# A nanobody against a DUF2849 domain-containing protein

Target, a DUF2849 domain-containing protein from Pseudomonadota: MAQQNHGPQMLTANRLRDGDVLYRKGSGWVLALAEGDVYADQASADAALAAAQAETVRNEFVAPYLFEVRVANGVITPVKEREIIRAAGPTVRADLGKQAGMVNV

Starting nanobody: QVQLQESGGGLVQAGGSLRLSCAASGSIDIIIVMGWYRQAPGKLRELVAAIAGGGRLYYADSVKGRFTISRDNAKNTVYLQMNSLKAEDTAVYYCNADAFVNYRVYDYWGQGTQVTVSS

Modelled complex:
């Protein structure tokens, strides 16, 4: 039985200090979905996941996992709603000038 | 393994308010996204509101400005404040959570709570 490939994947996690959403790029993380690496095959996706899992001992991020995307015309679109919600910018980000202290407390 | 407990539904007059609560319990490493879906008779289940890390919120267009989702991180609980209710909001409301458990993400659903808005 061949392993099922559901198309291209990306790797996400939560930043430990504030819970913000991270996307894997190289051996680091970026905040924007569009800047993250897309893994075209399961072997490269699995290798990226394993590397990120080993890095959790540094206590900088938690919950690394792979998720499926579609790529069309250079646009990356997550398949599942939870990943679309996570990829959207903070809803209250435009308000953070007044709220930065309140959000951080 | 993970259980979701909804509360706060009921019958209310149009223009009124209700507050739904959903508490997540069990063996949870991290809640990835938590929120509310609803299903009216004869309709597909639709996403109403959701909250994720980093201040990320979602609202369906039909509820923007009337519904507010919030989270109490200490209790793994989300709330849906539903104001200016309309007959069209009548539905069963389901709590949903995507949780990271033992290195995997699973989705969990509550049993649903009925909201009925009378004209």
């Amino acid at each position: 039985m061949a392993q099922q490939n559901h198309g291209p994947q990306m790797l996400t996690a939560n930043r430990l200090r504030d819970g913000d959403v991270l996307y894997r790029k190289g051996s680091g993380w970026v905040l924007a979905l569009a800047e993250g690496d897309v893994y075209a095959d399961q072997a490269s996706a699995d290798a990226a996941l394993a590397a990120a899992q080993a890095e959790t001992v540094r206590n900088e991020f938690v919950a690394p996992y792979l998720f499926e995307v579609r790529v069309a015309n250079g646009v990356i679109t997550p398949v599942k709603e939870r990943e679309i919600i996570r990829a959207a910018g903070p809803t209250v980000r435009a308000d953070l000038g007044k709220q930065a202290g309140m959000v951080n407390v | 393994q993970v259980q979701l407990q909804e509360s706060g539904g009921g019958l209310v007059q149009a223009g009124g308010s209700l507050r739904l609560s959903c508490a997540a319990s069990g063996s949870i490493d991290i809640i990835i996204v938590m929120g509310w879906y609803r299903q009216a008779p004869g309709k597909l289940r639709e996403l109403v509101a959701a909250i994720a890390g980093g201040g990320r919120l979602y609202y369906a267009d039909s509820v923007k400005g009337r519904f507010t989702i919030s989270r109490d991180n200490a209790k793994n609980t989300v709330y849906l404040q539903m104001n200016s209710l309309k007959a069209e909001d009548t539905a069963v409301y389901y709590c949903n959570a995507d949780a990271f458990v033992n290195y995997r993400v699973y989705d969990y659903w509550g049993q649903g709570t009925q909201v009925t808005v009378s004209s």

Residues are numbered sequentially along each chain, not by an antibody scheme. All structures and binding effects here are model predictions, not experimental findings.

The target's site combined a helical stretch bearing Glu81, Arg82, Ile85 and Arg86 with a largely nonpolar patch formed by Val62, Ala63, Pro64 and Tyr65. Around these lay Asn14 on a strand and Leu49 and Gln53 on a helix. Each candidate made one change to the best design so far and was compared with it.

## 1. Val105Arg

The Val105Arg change was predicted to reduce binding sharply. This CDR3 valine had rested against the target's Tyr65 and Arg82, whereas the variant had no reliable bound arrangement. A long, positive side chain probably fitted badly beside the target's own arginine.

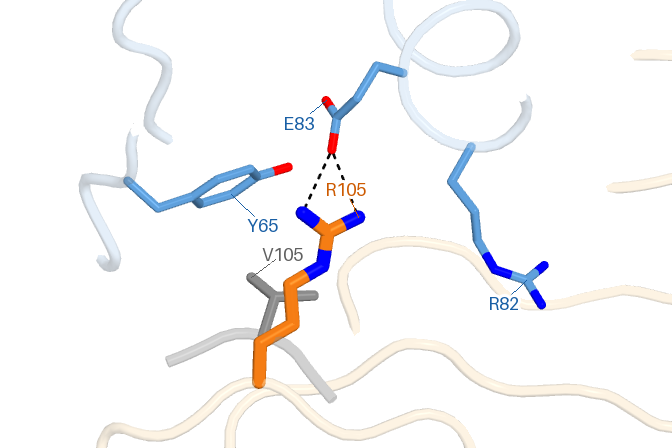
Val105Arg near target Tyr65, Arg82 and Glu83, with the old side chain gray, the new one orange and target residues blue. Only one of the repeated predictions is pictured each time, with dashes for its possible hydrogen bonds; the text goes by what most predictions agree on, which may be fewer bonds.

## 2. Phe100Val

With Phe100Val in CDR3, predicted binding held steady, and the change was not kept. Phenylalanine had covered the target's Ala63, Pro64 and Tyr65; valine missed Pro64. The binder shifted, losing its Asp98 salt bridge to target Arg82, but its Tyr103 reached Pro64, perhaps in compensation.

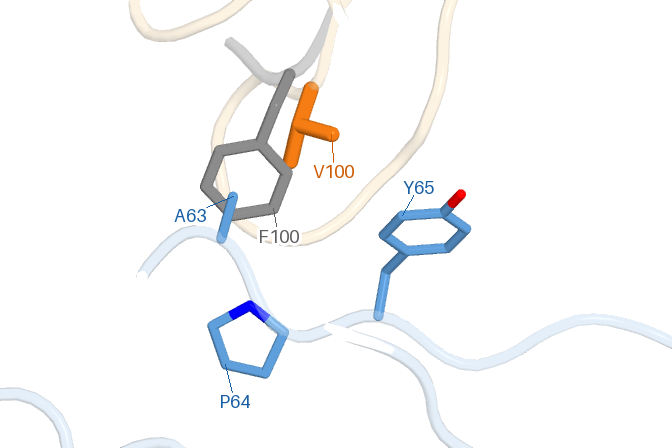
Phe100Val beside target Ala63, Pro64 and Tyr65.

## 3. Ala52Leu

Carrying Ala52Leu, the binder was expected to lose much of its affinity. The CDR2 alanine had only grazed the target's Ile85 and Arg86, and leucine yielded no credible complex. The extra bulk may have been hard to accommodate in this design.

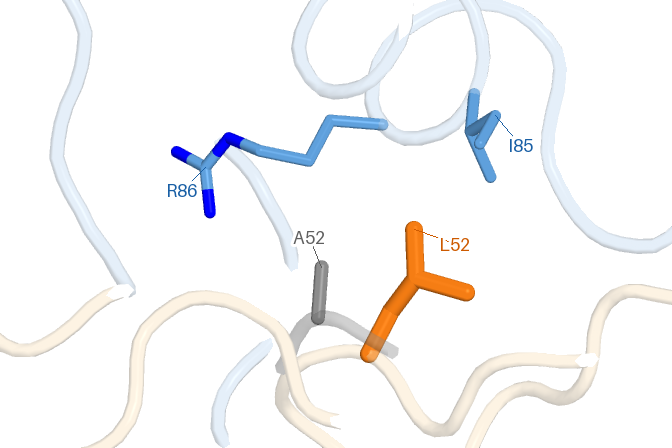
Ala52Leu beside target Ile85 and Arg86.

## 4. Ile32Asp

Introduced into CDR1, Ile32Asp impaired modelled binding. Isoleucine had lain against the target's Tyr65 and Arg86; aspartate instead formed salt bridges with Arg82 and Arg86. The binder moved, gaining some packing on the helix but losing other contacts, including the hydrogen bond from its Leu57 backbone to target Thr91. The charge pairs apparently did not repay the lost nonpolar contact and the cost of stripping water from a carboxylate.

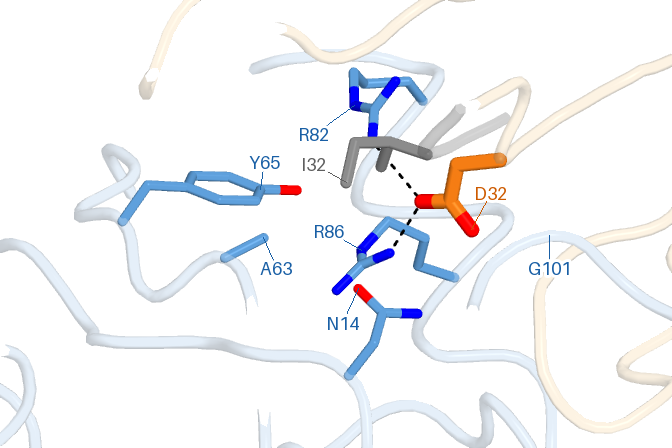
Ile32Asp amid target residues including Tyr65, Arg82 and Arg86.

## 5. Gly53Leu

The Gly53Leu variant's computed affinity was higher, and it became the best design so far. Glycine in CDR2 had scarcely reached the target's Gly19 and Val21. Leucine settled against target Asn14 and hydrogen-bonded to it through its backbone. As the binder shifted, its Tyr103 met target Pro64 and its Arg56 met Gly89, while its hydrogen bonds to Ala88 and Thr91 were lost. The new foothold on Asn14 plausibly outweighed those losses.

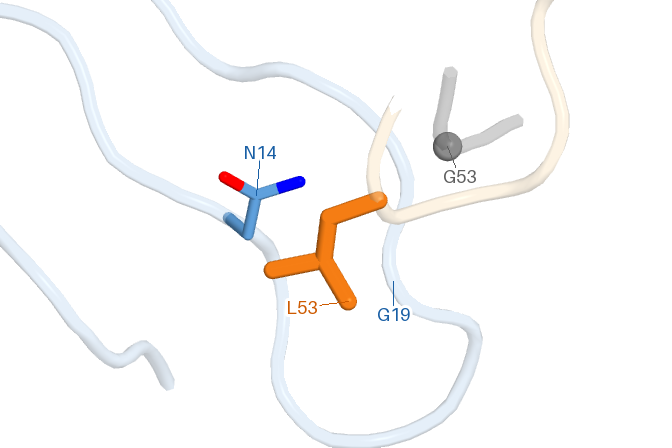
Gly53Leu beside target Asn14 and Gly19.

## 6. Phe100His

Predicted binding went down steeply with Phe100His. The phenylalanine's contacts with target Ala63, Pro64 and Tyr65 gave way to an uncertain docking. Since valine had been tolerated earlier, nonpolar character seemed to matter more here than having a ring.

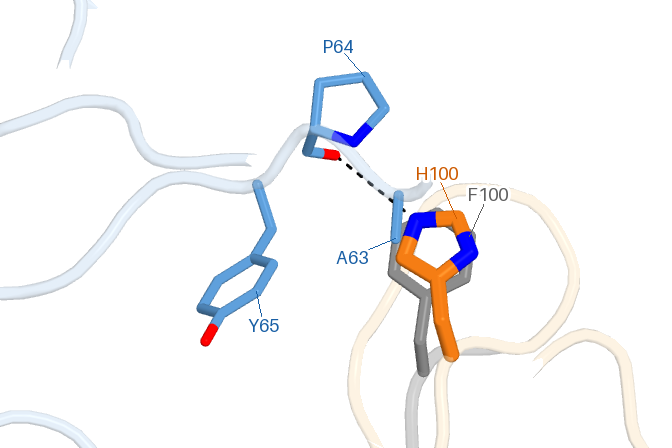
Phe100His beside target Ala63, Pro64 and Tyr65.

## 7. Ile30Glu

What Ile30Glu did to predicted binding was weaken it greatly. The CDR1 isoleucine had leaned on the target's Val62, and with glutamate no dependable complex emerged. A carboxylate was probably a poor partner for that hydrocarbon side chain.

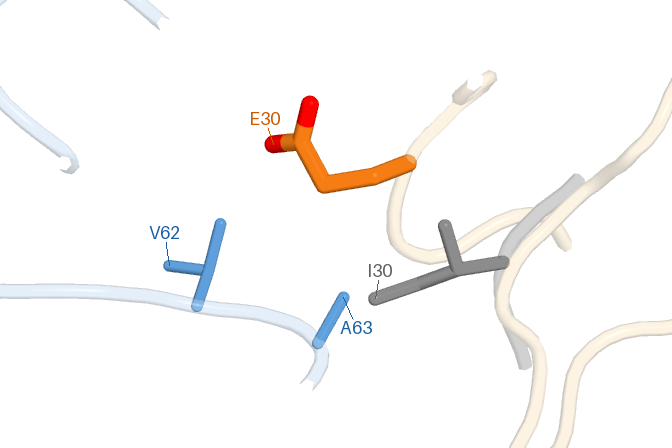
Ile30Glu beside target Val62 and Ala63.

## 8. Phe100Lys

With Phe100Lys, modelled binding deteriorated severely. The binder had no convincing placement once lysine replaced the ring covering target Ala63, Pro64 and Tyr65. That patch offered no charge to pair with, consistent with a preference for nonpolar side chains.

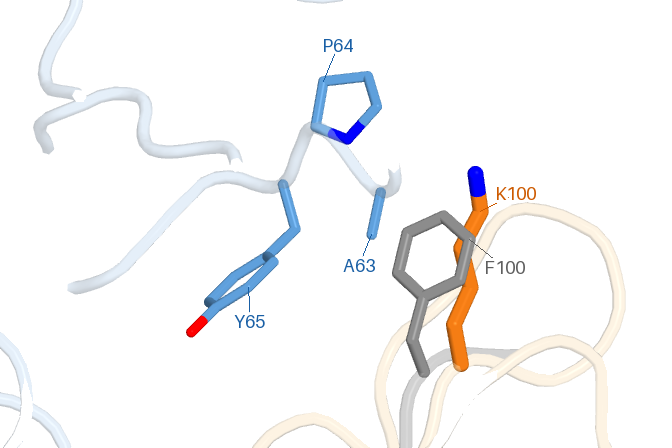
Phe100Lys beside target Ala63, Pro64 and Tyr65.

## 9. Ala52Leu

With Ala52Leu, now alongside Leu53, affinity was expected to rise, and the change was carried forward. Alanine had just brushed target Arg86; leucine pressed against both Ile85 and Arg86. The binder shifted, its Asp98 gaining a salt bridge with target Arg82 and its Arg56 trading one with Asp20 for a hydrogen bond to the Ile85 backbone.

Only Gly53Leu separated this candidate from candidate 3, so the effect of Leu52 depended on its neighbor. Leu53 may have repositioned CDR2 enough to make room.

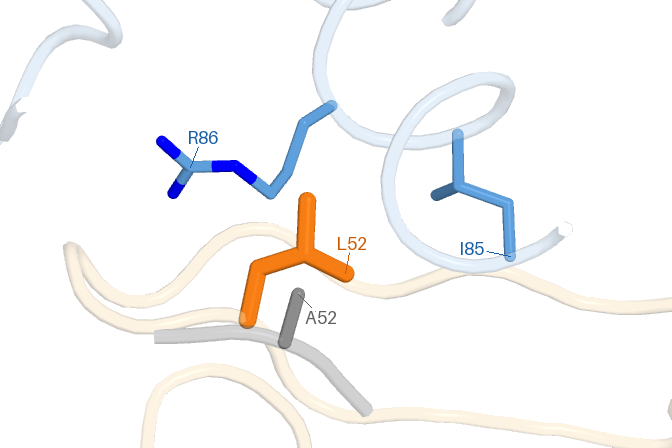
Ala52Leu beside target Ile85 and Arg86.

## 10. Leu52Phe

The Leu52Phe change badly impaired predicted binding. Phenylalanine still met the target's Ile85 and Arg86, but the binder moved, and its Ile32, Tyr103 and Val105 lost contact with Arg86, Pro64 and Arg82, respectively. Binder Asn96 gained a hydrogen bond to Arg82, while Asp98 approached the like-charged target Glu83. The rigid ring seemingly exceeded the available space.

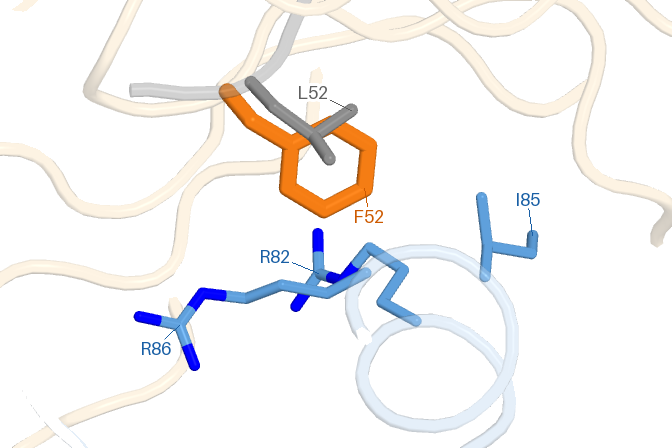
Leu52Phe beside target Arg82, Ile85 and Arg86.

## 11. Leu53Ile

The Leu53Ile variant's computed affinity was lower. Isoleucine still touched target Asn14 but lacked leucine's backbone hydrogen bond. Binder Leu52 also left target Ile85, although Val33 regained contact with Arg86. Branching closer to the backbone may have distorted the loop.

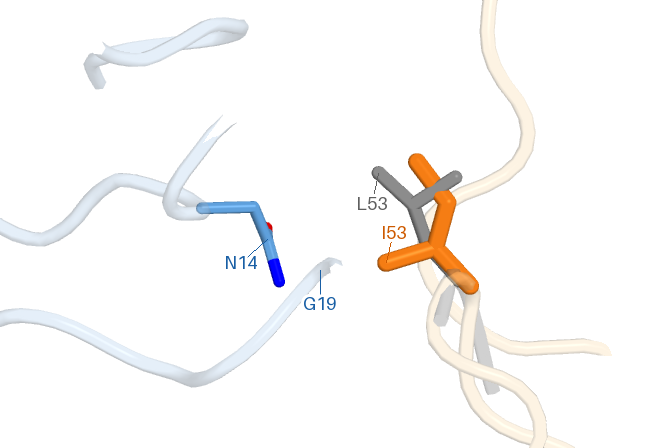
Leu53Ile beside target Asn14 and Gly19.

## 12. Tyr103Asn

Predicted binding went down with Tyr103Asn. The CDR3 tyrosine had lain against the target's Gln53 and Pro64, which asparagine hardly reached. Binder Leu53 also lost its hydrogen bond to target Asn14. The shorter side chain probably offered too little surface.

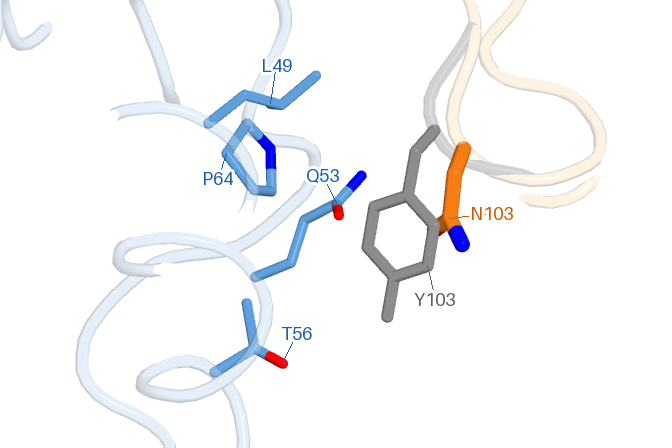
Tyr103Asn near target Leu49, Gln53, Thr56 and Pro64.

## 13. Ile32Pro

The Ile32Pro change was predicted to reduce binding drastically. Isoleucine had spanned the target's Tyr65 and Arg86, whereas proline left the complex ill-defined. Like aspartate, it lacked isoleucine's nonpolar reach, and it may also have constrained the CDR1 backbone.

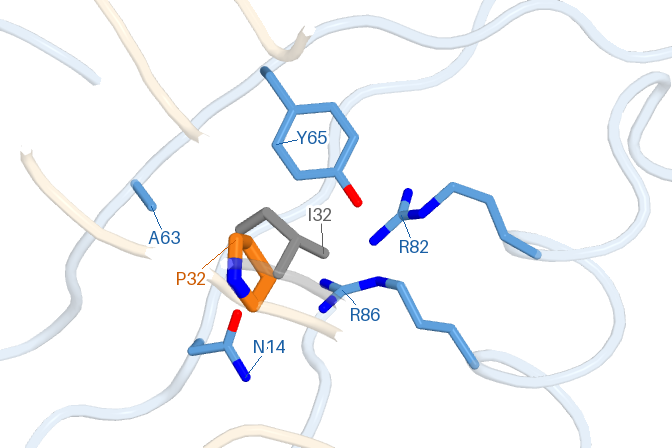
Ile32Pro amid target residues including Tyr65, Arg82 and Arg86.

## 14. Arg56Ser

With Arg56Ser in CDR2, modelled binding held steady, so arginine stayed. It had hydrogen-bonded to the backbone of target Ile85 and Arg86 and touched Gly89 and the like-charged Arg93. Serine, in a shifted complex, touched only Pro90. Relief of charge repulsion may have offset the lost bonds.

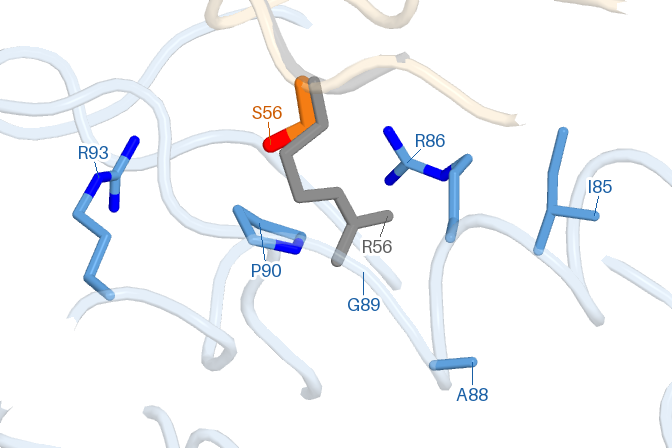
Arg56Ser near target Ile85, Arg86, Gly89, Pro90 and Arg93.

## 15. Ala99Val

With Ala99Val, affinity was expected to rise, and this candidate became the best design so far. Neither side chain at this CDR3 position touched the target consistently, so direct contacts did not explain the gain. The binder shifted, and valine may have shaped the loop from within.

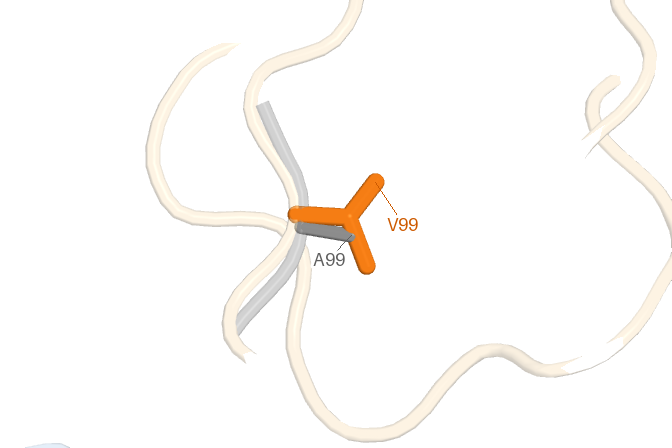
Ala99Val, with no target residue close enough to be drawn.

## 16. Tyr103His

Introducing Tyr103His impaired predicted binding. Tyrosine had by now covered the target's Leu49, Gln53 and Pro64; histidine kept only Gln53, adding a hydrogen bond to it. Even new salt bridges from binder Asp107 to target Lys80 and Arg82 did not compensate. As with asparagine, the loss of tyrosine's broad surface was the likely cost.

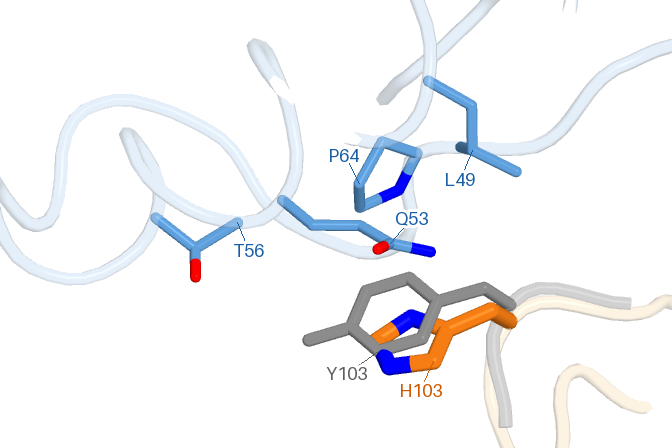
Tyr103His near target Leu49, Gln53, Thr56 and Pro64.

## 17. Tyr59Trp

The Tyr59Trp variant's computed affinity was essentially the same, and the change was not kept. The binder shifted, but neither ring at this CDR2 position made lasting contact with the target, so the added bulk probably had nothing to engage.

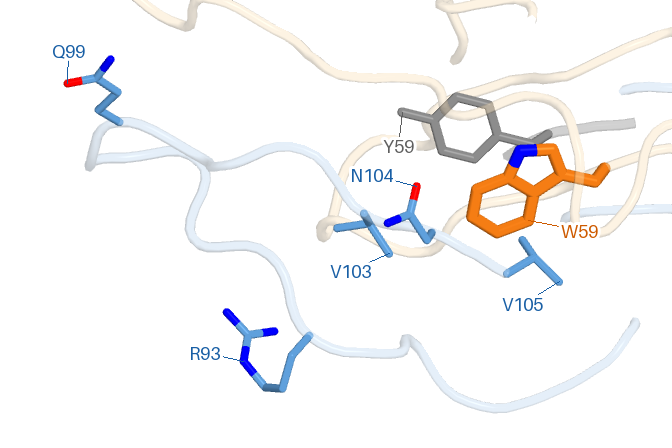
Tyr59Trp, shown with target residues including Arg93, Gln99 and Val103.

## What the target wants from a binder

The best design overall was candidate 15, carrying Gly53Leu, Ala52Leu and Ala99Val. Its interface was modelled with confidence, and it was predicted to bind far better than the starting nanobody.

Final sequence: QVQLQESGGGLVQAGGSLRLSCAASGSIDIIIVMGWYRQAPGKLRELVAAILLGGRLYYADSVKGRFTISRDNAKNTVYLQMNSLKAEDTAVYYCNADVFVNYRVYDYWGQGTQVTVSS

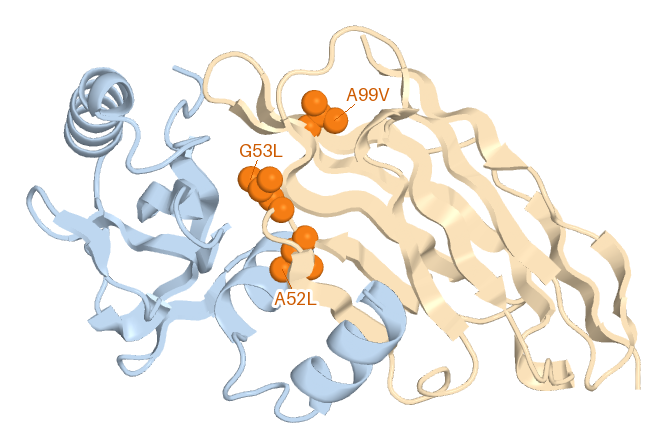
The final complex, with the target pale blue, the binder pale orange and side chains that differ from the start as orange spheres.

The predictions favored nonpolar side chains of well-matched size. In CDR2, binder Leu53 engaged target Asn14, and in its presence Leu52 fitted against Ile85 and Arg86. In CDR1, Ile32 spanned target Tyr65 and Arg86. In CDR3, position 100 needed a nonpolar group for the target's Ala63 to Tyr65 patch, Tyr103 supplied a broad ring for Leu49, Gln53 and Pro64, and Val105 met Tyr65 and Arg82. Valine was also preferred to alanine at binder position 99, without steady target contact.

The binder's Asp98 paired with target Arg82, and its Leu47 and Tyr58 lay against Ile85, though none of the three was varied. Binder positions 56 and 59 tolerated the replacements tried.

The predictions argued against charge at binder positions 30, 32, 100 and 105, histidine at 100, proline at 32, phenylalanine at 52, isoleucine at 53 and smaller polar residues at 103. Even beside the target's arginines, they favored keeping close nonpolar packing over trading it for salt bridges.